Q: The target is an S1 motif domain-containing protein from Bacteroidota: MSFKIVGTAKYMDLGTGFWGIVSDDGNEYLPMPMPDQLKLDGHKVECKAVKIDAMNMFMWGEPVRIVSFKTLNP

The starting antibody Fv, numbered sequentially along its heavy (H:) and light (L:) chains, is: VH: QVQLQESGPGLVKPSQTLSLTCTVSAYSIKYYKPWNWIRQHPGKGLEWIGYIYNKEFTNYNPSLKSRVTISRDTSKNQFSLKLSSVTAADTAVYYCARLGSYFHFDSWGQGTTLTVSS VL: DIQMTQSPSSLSASVGDRVTITCRASQNVYNILAWYQQKPGKVPKPLIYSVSKLESGVPSRFSGSGSGTDFTLTISSLQPEDVATYFCHQASGHSSTFGAGTKLELK

The predicted pose of the binder on its target:
């Protein structure tokens, strides 16, 4: 079941490094993987995702798969 | 602003199980963040006890692991510590804390003192 | 487990002094290094996260530096309200370790 995420792409230079999305409502999502087109730190994103039951080695955010997205360049 | 508050008994007897509860306000504990217990012995430094990250994932200090269970109740927005077989060495102030997005304890409870006395 | 060796264990300084406190980790902590201030009778308060980033509301006289295993907390000009115990903290590897603390007193 997909759901909409509106938020900001963030690169977390902690541990081995990872990409996350911080939604406007404050939720944190860990895309597994982050689409290359969304790898723009600090940029707004709008996407549809599904929750996945995956091992989260970073212990950060909720694991999701991005199924579609809009690129919202500043 | 997220707020955390510890509750539980102030005094337990040796060999009993300590049970503490942290009530969280202004933030849902079902969001994916580690919810931690930390203690501080009288006049000493801070000792990490463990956390619960989601319903099923916990991690505990190896020195305490055999005696510790951390759990959560999302309907009450609470998480809890059980520490079994307590001794005088478990006398401390117990804090609950959230490990934030940048992996530091960005929110702490006020602490609750536990005394283990025979 | 990652051990945190904090020094000194205590120090005395005068208002206006530059104060330096160090922490050494037994292995790389990958920027997951924080500092807390605990005033007498109070709960620890976050000061610095991610090695060098100031928590909101923390005065600019506080700074953090270091990399890998060696880290420093600096107070550029000590104020009376900075009397406290300071702790470093690593959370790399899904567990947390604190330094033993540094008790800072006024001369």

A: Every structure and binding effect described here is computed, not measured.

Q: How does a design with H:Y53->F, H:S101->T and L:Y30->H fare?

A: It ranks about level with the start, which remains the incumbent. Without its hydroxyl, H:F53 gives up hydrogen bonds to target N56 and the backbone of W60 and G61, but lies against M59 and W60. H:T101 keeps serine's bonds to target E28 and the W60 backbone while adding packing. L:H30 still bonds to target G15 through its main chain. Gains and losses may cancel.

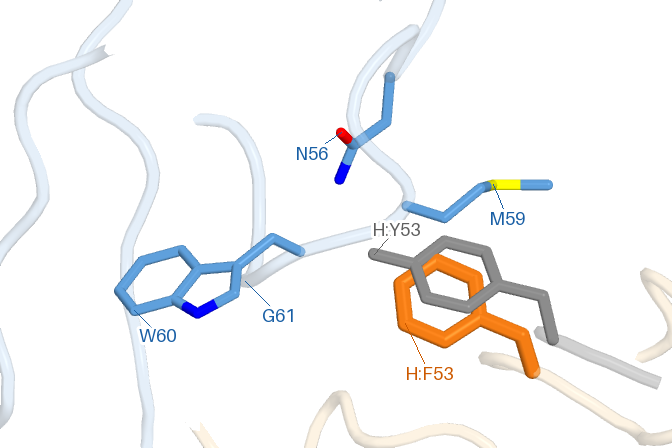
H:Y53->F beside target N56, M59, W60 and G61, with the old side chain gray, the new one orange and the target blue. In every panel, a dashed line is a polar contact in that particular model; the text goes by what most predictions agree on, which may be fewer bonds.

Q: What about H:Y31->D with H:Y102->R?

A: Predicted binding is essentially unchanged, so the incumbent stays. H:Y31 touches and hydrogen-bonds to target N27, whereas the short aspartate finds no lasting partner. H:R102 rests on target M12 as tyrosine does, presumably using the hydrocarbon part of its side chain.

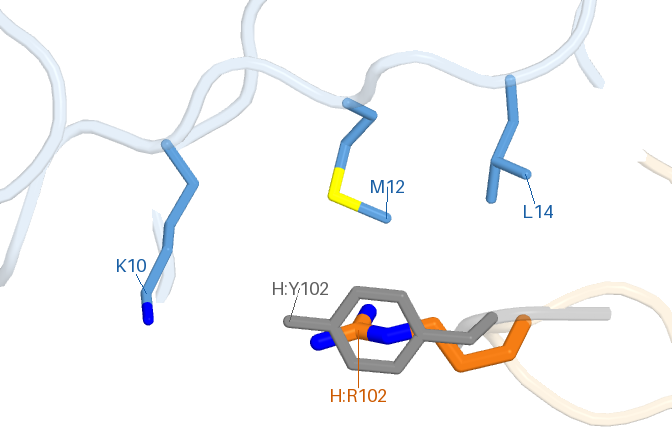
H:Y102->R with target K10, M12 and L14.

Q: And H:S101->N alone?

A: That is a poorer predicted binder and is dropped. Asparagine keeps the hydrogen bonds to target E28 and the W60 backbone, so the contacts do not explain the decline. Its longer amide may fit less comfortably than a compact hydroxyl side chain.

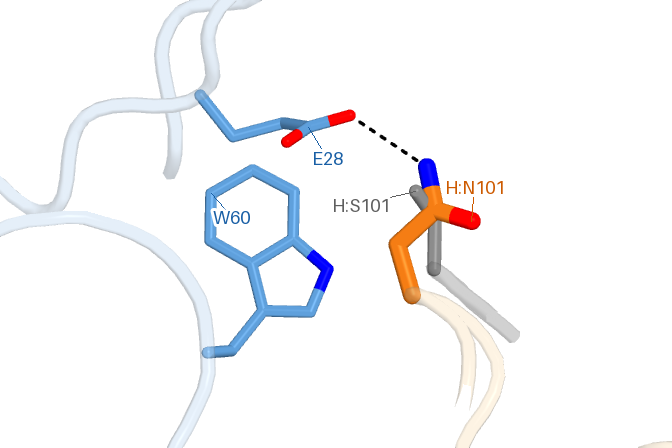
H:S101->N with target E28 and W60.

Q: What happens with H:Y51->L, L:N31->G and L:I32->S?

A: The design comes out far behind in the prediction and is discarded. In the incumbent, H:Y51 leans on target M59, L:N31 bonds to the D13 backbone, and L:I32 covers L14. The variant cannot be placed reliably on the target. Shrinking all three side chains plausibly removes too much support, but no one mutation can be blamed.

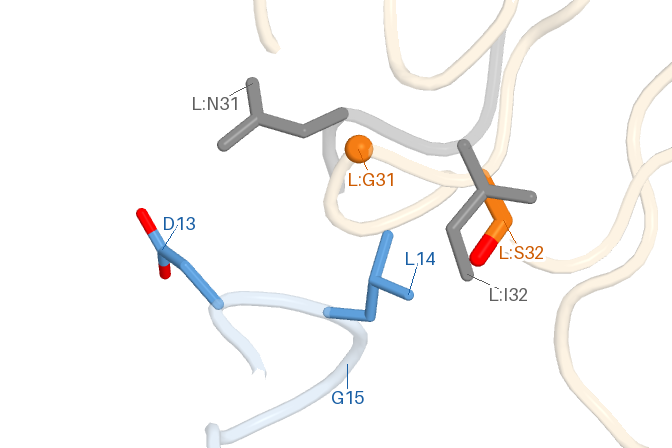
L:I32->S and L:N31->G with target D13, L14 and G15.

Q: How do H:Y31->W, H:F57->L and L:Y30->V compare?

A: Together they rank much like the incumbent, which is retained. H:W31 loses tyrosine's hold on target N27, and H:L57 loses phenylalanine's contact with M59, suggesting that neither is essential. L:V30 preserves the packing and hydrogen bond at target G15. That bond joins two backbones, which probably explains why it survives different side chains.

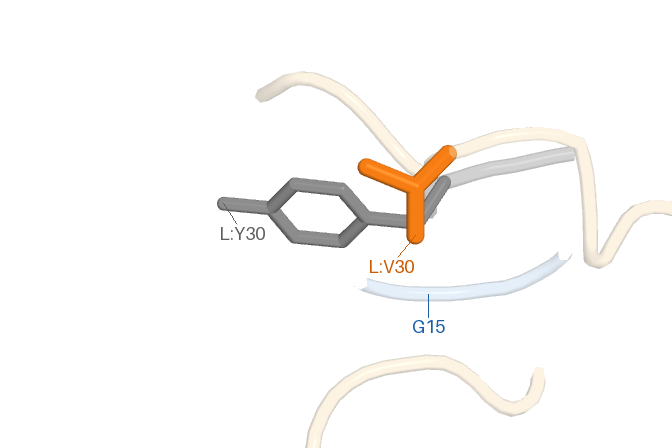
L:Y30->V with target G15.

Q: What does H:Y31->R do by itself?

A: It is expected to enhance affinity, and this design becomes the incumbent. Tyrosine's contacts with target N27 give way to a hydrogen bond from arginine to the G26 backbone. A long, flexible donor suits an exposed backbone carbonyl. The positive charge may also complement nearby target D25, although no salt bridge appears.

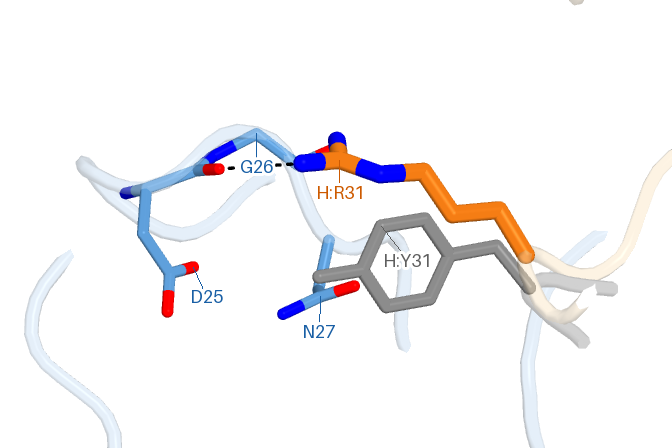
H:Y31->R with target D25, G26 and N27.

Q: From there, what about H:R31->H with H:F103->G?

A: The pair ranks far worse and is not kept. With no dependable model of this complex, only the old contacts are known: H:R31 bonds to the target G26 backbone, and H:F103 nestles against L14, F18 and W60. Since H:31 has accepted varied residues, stripping the side chain from that hydrophobic patch is the likelier cause, though it is not tested alone.

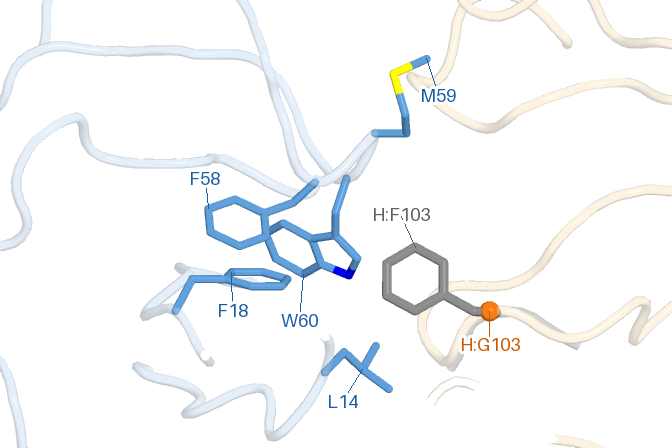
H:F103->G with target L14, F18, F58, M59 and W60.

Q: How about H:K33->R and H:Y102->F?

A: They are expected to reduce affinity, so the incumbent stands. H:R33 maintains lysine's salt bridge to target E28. In the incumbent, H:Y102 also touches and hydrogen-bonds to target K10; phenylalanine loses this and keeps only M12 and L14. The missing hydroxyl could matter, but so could the bulkier arginine at the salt bridge.

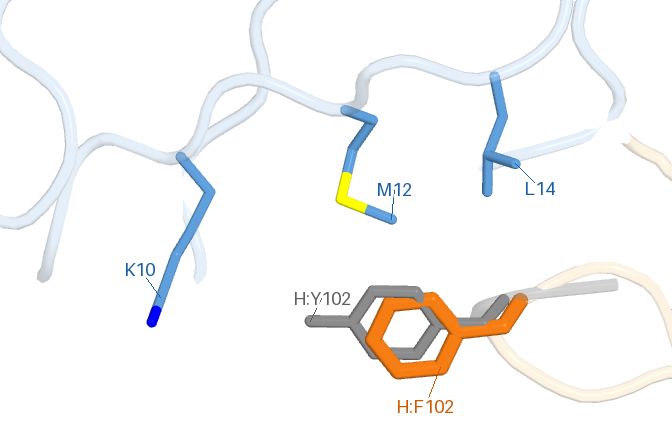
H:Y102->F with target K10, M12 and L14.

Q: And H:K33->Y together with H:Y53->D?

A: This is a much poorer predicted binder, and it is set aside. Its position on the target is too uncertain to read new contacts. Tyrosine cannot replace the charge that H:K33 offers target E28, and aspartate lacks the ring with which H:Y53 covers M59 while bonding to N56, W60 and G61. The pair also makes the binder more negative facing an acidic surface, which may add to the loss.

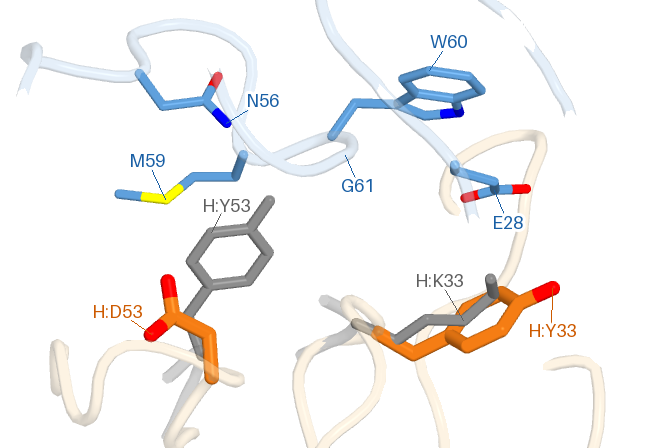
H:Y53->D and H:K33->Y laid onto the earlier design's pose, with target E28, N56, M59, W60 and G61.

Q: What comes of H:Y32->W with H:F103->L?

A: The design comes out ahead in the prediction and takes over as incumbent. The broader ring of H:W32 extends the packing from target G61 and E62 onto P63. H:L103 keeps target L14 but lets go of F18 and W60, and H:F57 leaves M59. Tryptophan against proline is a plausible gain, though the credit belongs to the pair. H:103 evidently need not be aromatic.

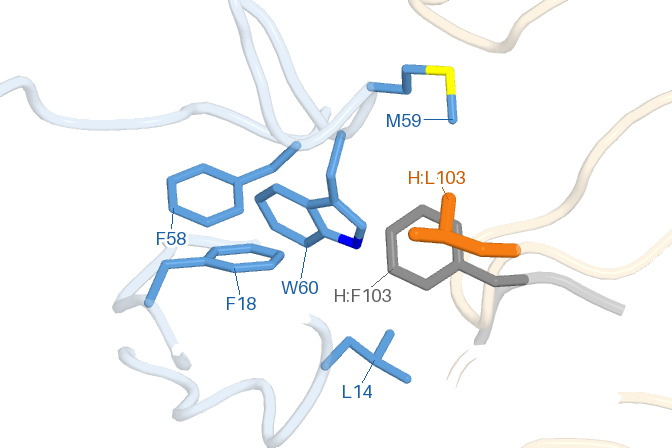
H:F103->L with target L14, F18, F58, M59 and W60.

Q: What about L:V51->A, L:S92->L and L:S96->T?

A: This design ranks better, and all three mutations pass into the new incumbent. None of the old residues holds the target steadily, and among the new ones only L:L92 grazes it, at F58. Nearby, L:Y30 gains target T16, L:N31 bonds to the G15 backbone, and L:G93 forms a main-chain bond with M57, while L:H94 loses its packing there. The benefit may therefore be indirect, through better seating of the light-chain loops.

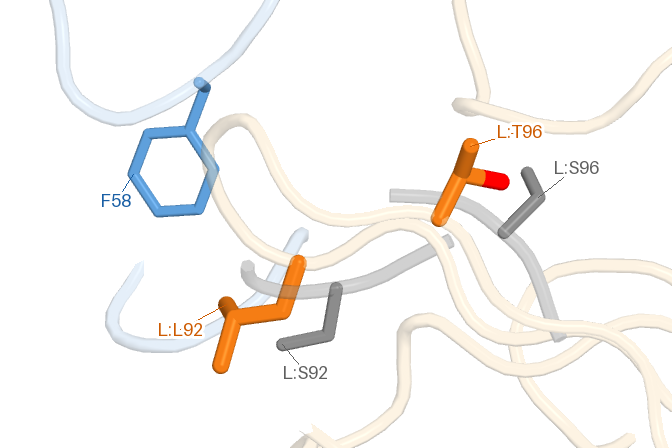
L:S92->L and L:S96->T with target F58.

Q: How does L:I32->H fare?

A: It falls far behind in the prediction, leaving the incumbent in place. Isoleucine fits against target L14, G15 and F58. Histidine keeps L14 and bonds to the G15 backbone, but loses F58. Despite added contacts elsewhere, the main-chain bonds from H:S101 to target W60 and from L:G93 to M57 disappear. A polar ring seems ill suited to this greasy spot and may shift the whole interface.

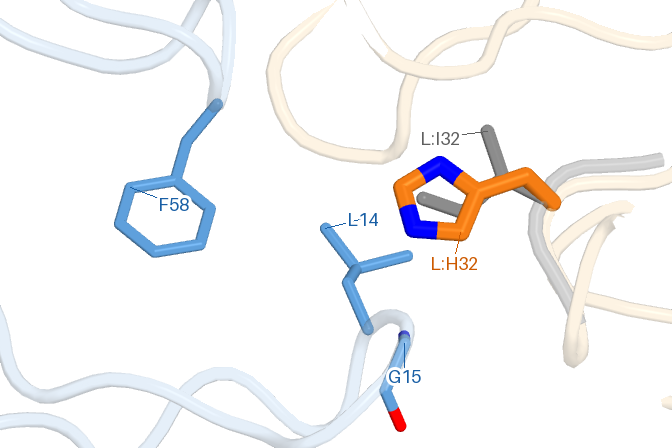
L:I32->H with target L14, G15 and F58.

Q: And H:L99->M with L:N31->Q?

A: The combination ranks worse and is not adopted. H:M99 just brushes target M59, where leucine has no regular contact. L:Q31 keeps asparagine's bonds to the target D13 and G15 backbone, adds another to D13, and touches L14. Yet the main-chain bonds to target W60 and M57 are again lost, so the extra local contacts may come at the expense of the overall fit.

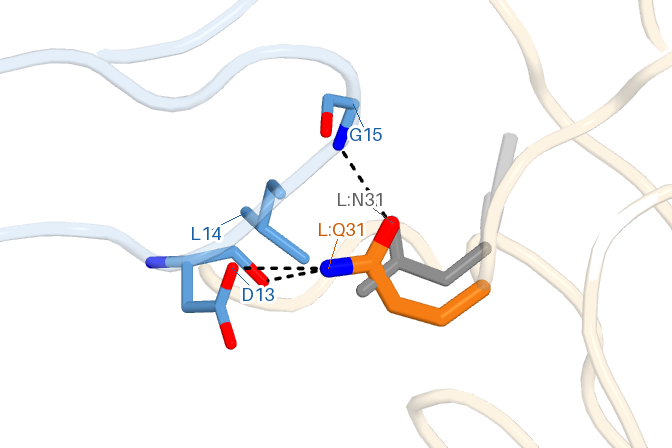
L:N31->Q with target D13, L14 and G15.

Q: What does H:P34->Y do?

A: It is expected to reduce affinity, so proline stays. Both residues touch target M59, but with tyrosine present, H:Y53 loses M59 and its bond to the G61 backbone, and H:Y102 loses its bond to K10. New packing from H:L103 on target M59 and L:Y30 on M57 apparently does not compensate. The large ring probably crowds its neighbours.

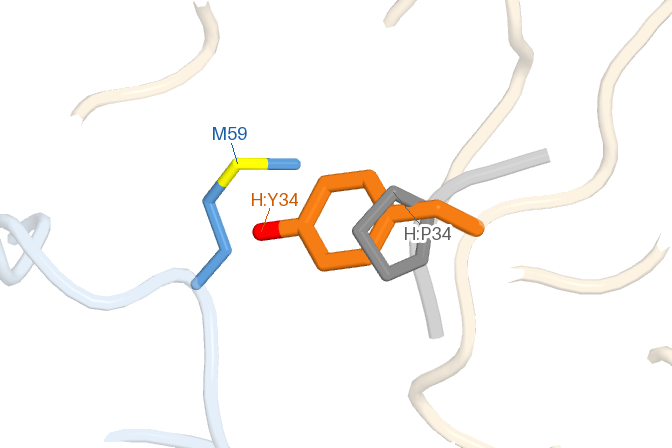
H:P34->Y with target M59.

Q: What about H:P34->A with H:L99->V?

A: The prediction shows no real difference, and the incumbent holds. Alanine gives up proline's contact with target M59, and H:99 stays clear of the target with either side chain. This fits the idea that H:34 tolerates less bulk more readily than more.

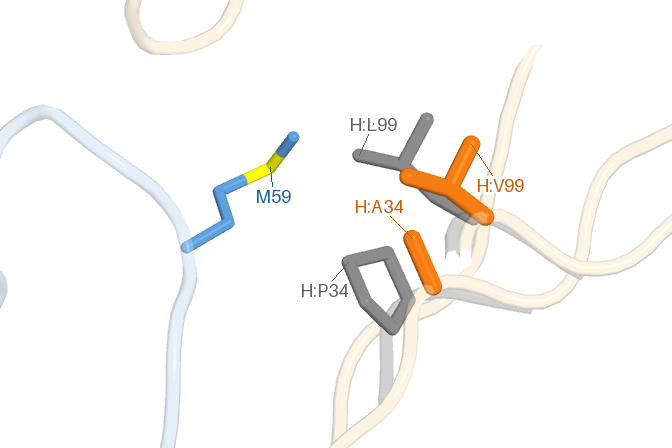
H:P34->A and H:L99->V with target M59.

Q: Which design is best overall?

A: The one carrying H:Y31->R, H:Y32->W, H:F103->L, L:V51->A, L:S92->L and L:S96->T. It is a far better predicted binder than the start, with moderate confidence in its modelled interface.

Its sequence is: VH: QVQLQESGPGLVKPSQTLSLTCTVSAYSIKRWKPWNWIRQHPGKGLEWIGYIYNKEFTNYNPSLKSRVTISRDTSKNQFSLKLSSVTAADTAVYYCARLGSYLHFDSWGQGTTLTVSS VL: DIQMTQSPSSLSASVGDRVTITCRASQNVYNILAWYQQKPGKVPKPLIYSASKLESGVPSRFSGSGSGTDFTLTISSLQPEDVATYFCHQALGHSTTFGAGTKLELK

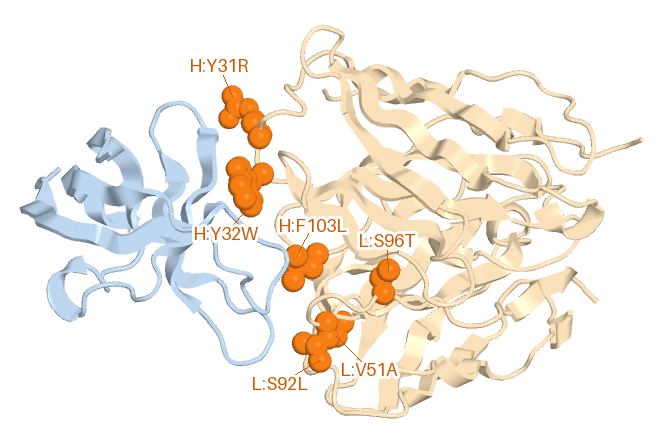
The whole final complex, with the target pale blue, the binder pale orange and side chains that differ from the start as orange spheres.

Q: What does this target want from a binder?

A: The predictions favor nonpolar cover for target L14 and F58, supplied by L:I32 and H:L103, and aromatic rings along M59 to P63, supplied by H:Y51, H:Y53 and H:W32. On the polar side, they favor H:R31 reaching the target D25 and G26 backbone, H:K33 pairing with E28, and a small hydroxyl residue at H:101. The best design also has H:Y102 bonding to target K10, L:N31 to the D13 and G15 backbone, and main-chain bonds to W60 and M57. H:57 and L:30 appear more forgiving.

They disfavor histidine at L:32, asparagine at H:101 and a bulky ring at H:34. On the evidence of combined mutations only, they also argue against stripping down H:103 or L:31 and L:32, and against losing the H:33 charge along with the H:53 ring. Extra contacts seem worthwhile only when the surrounding fit is preserved.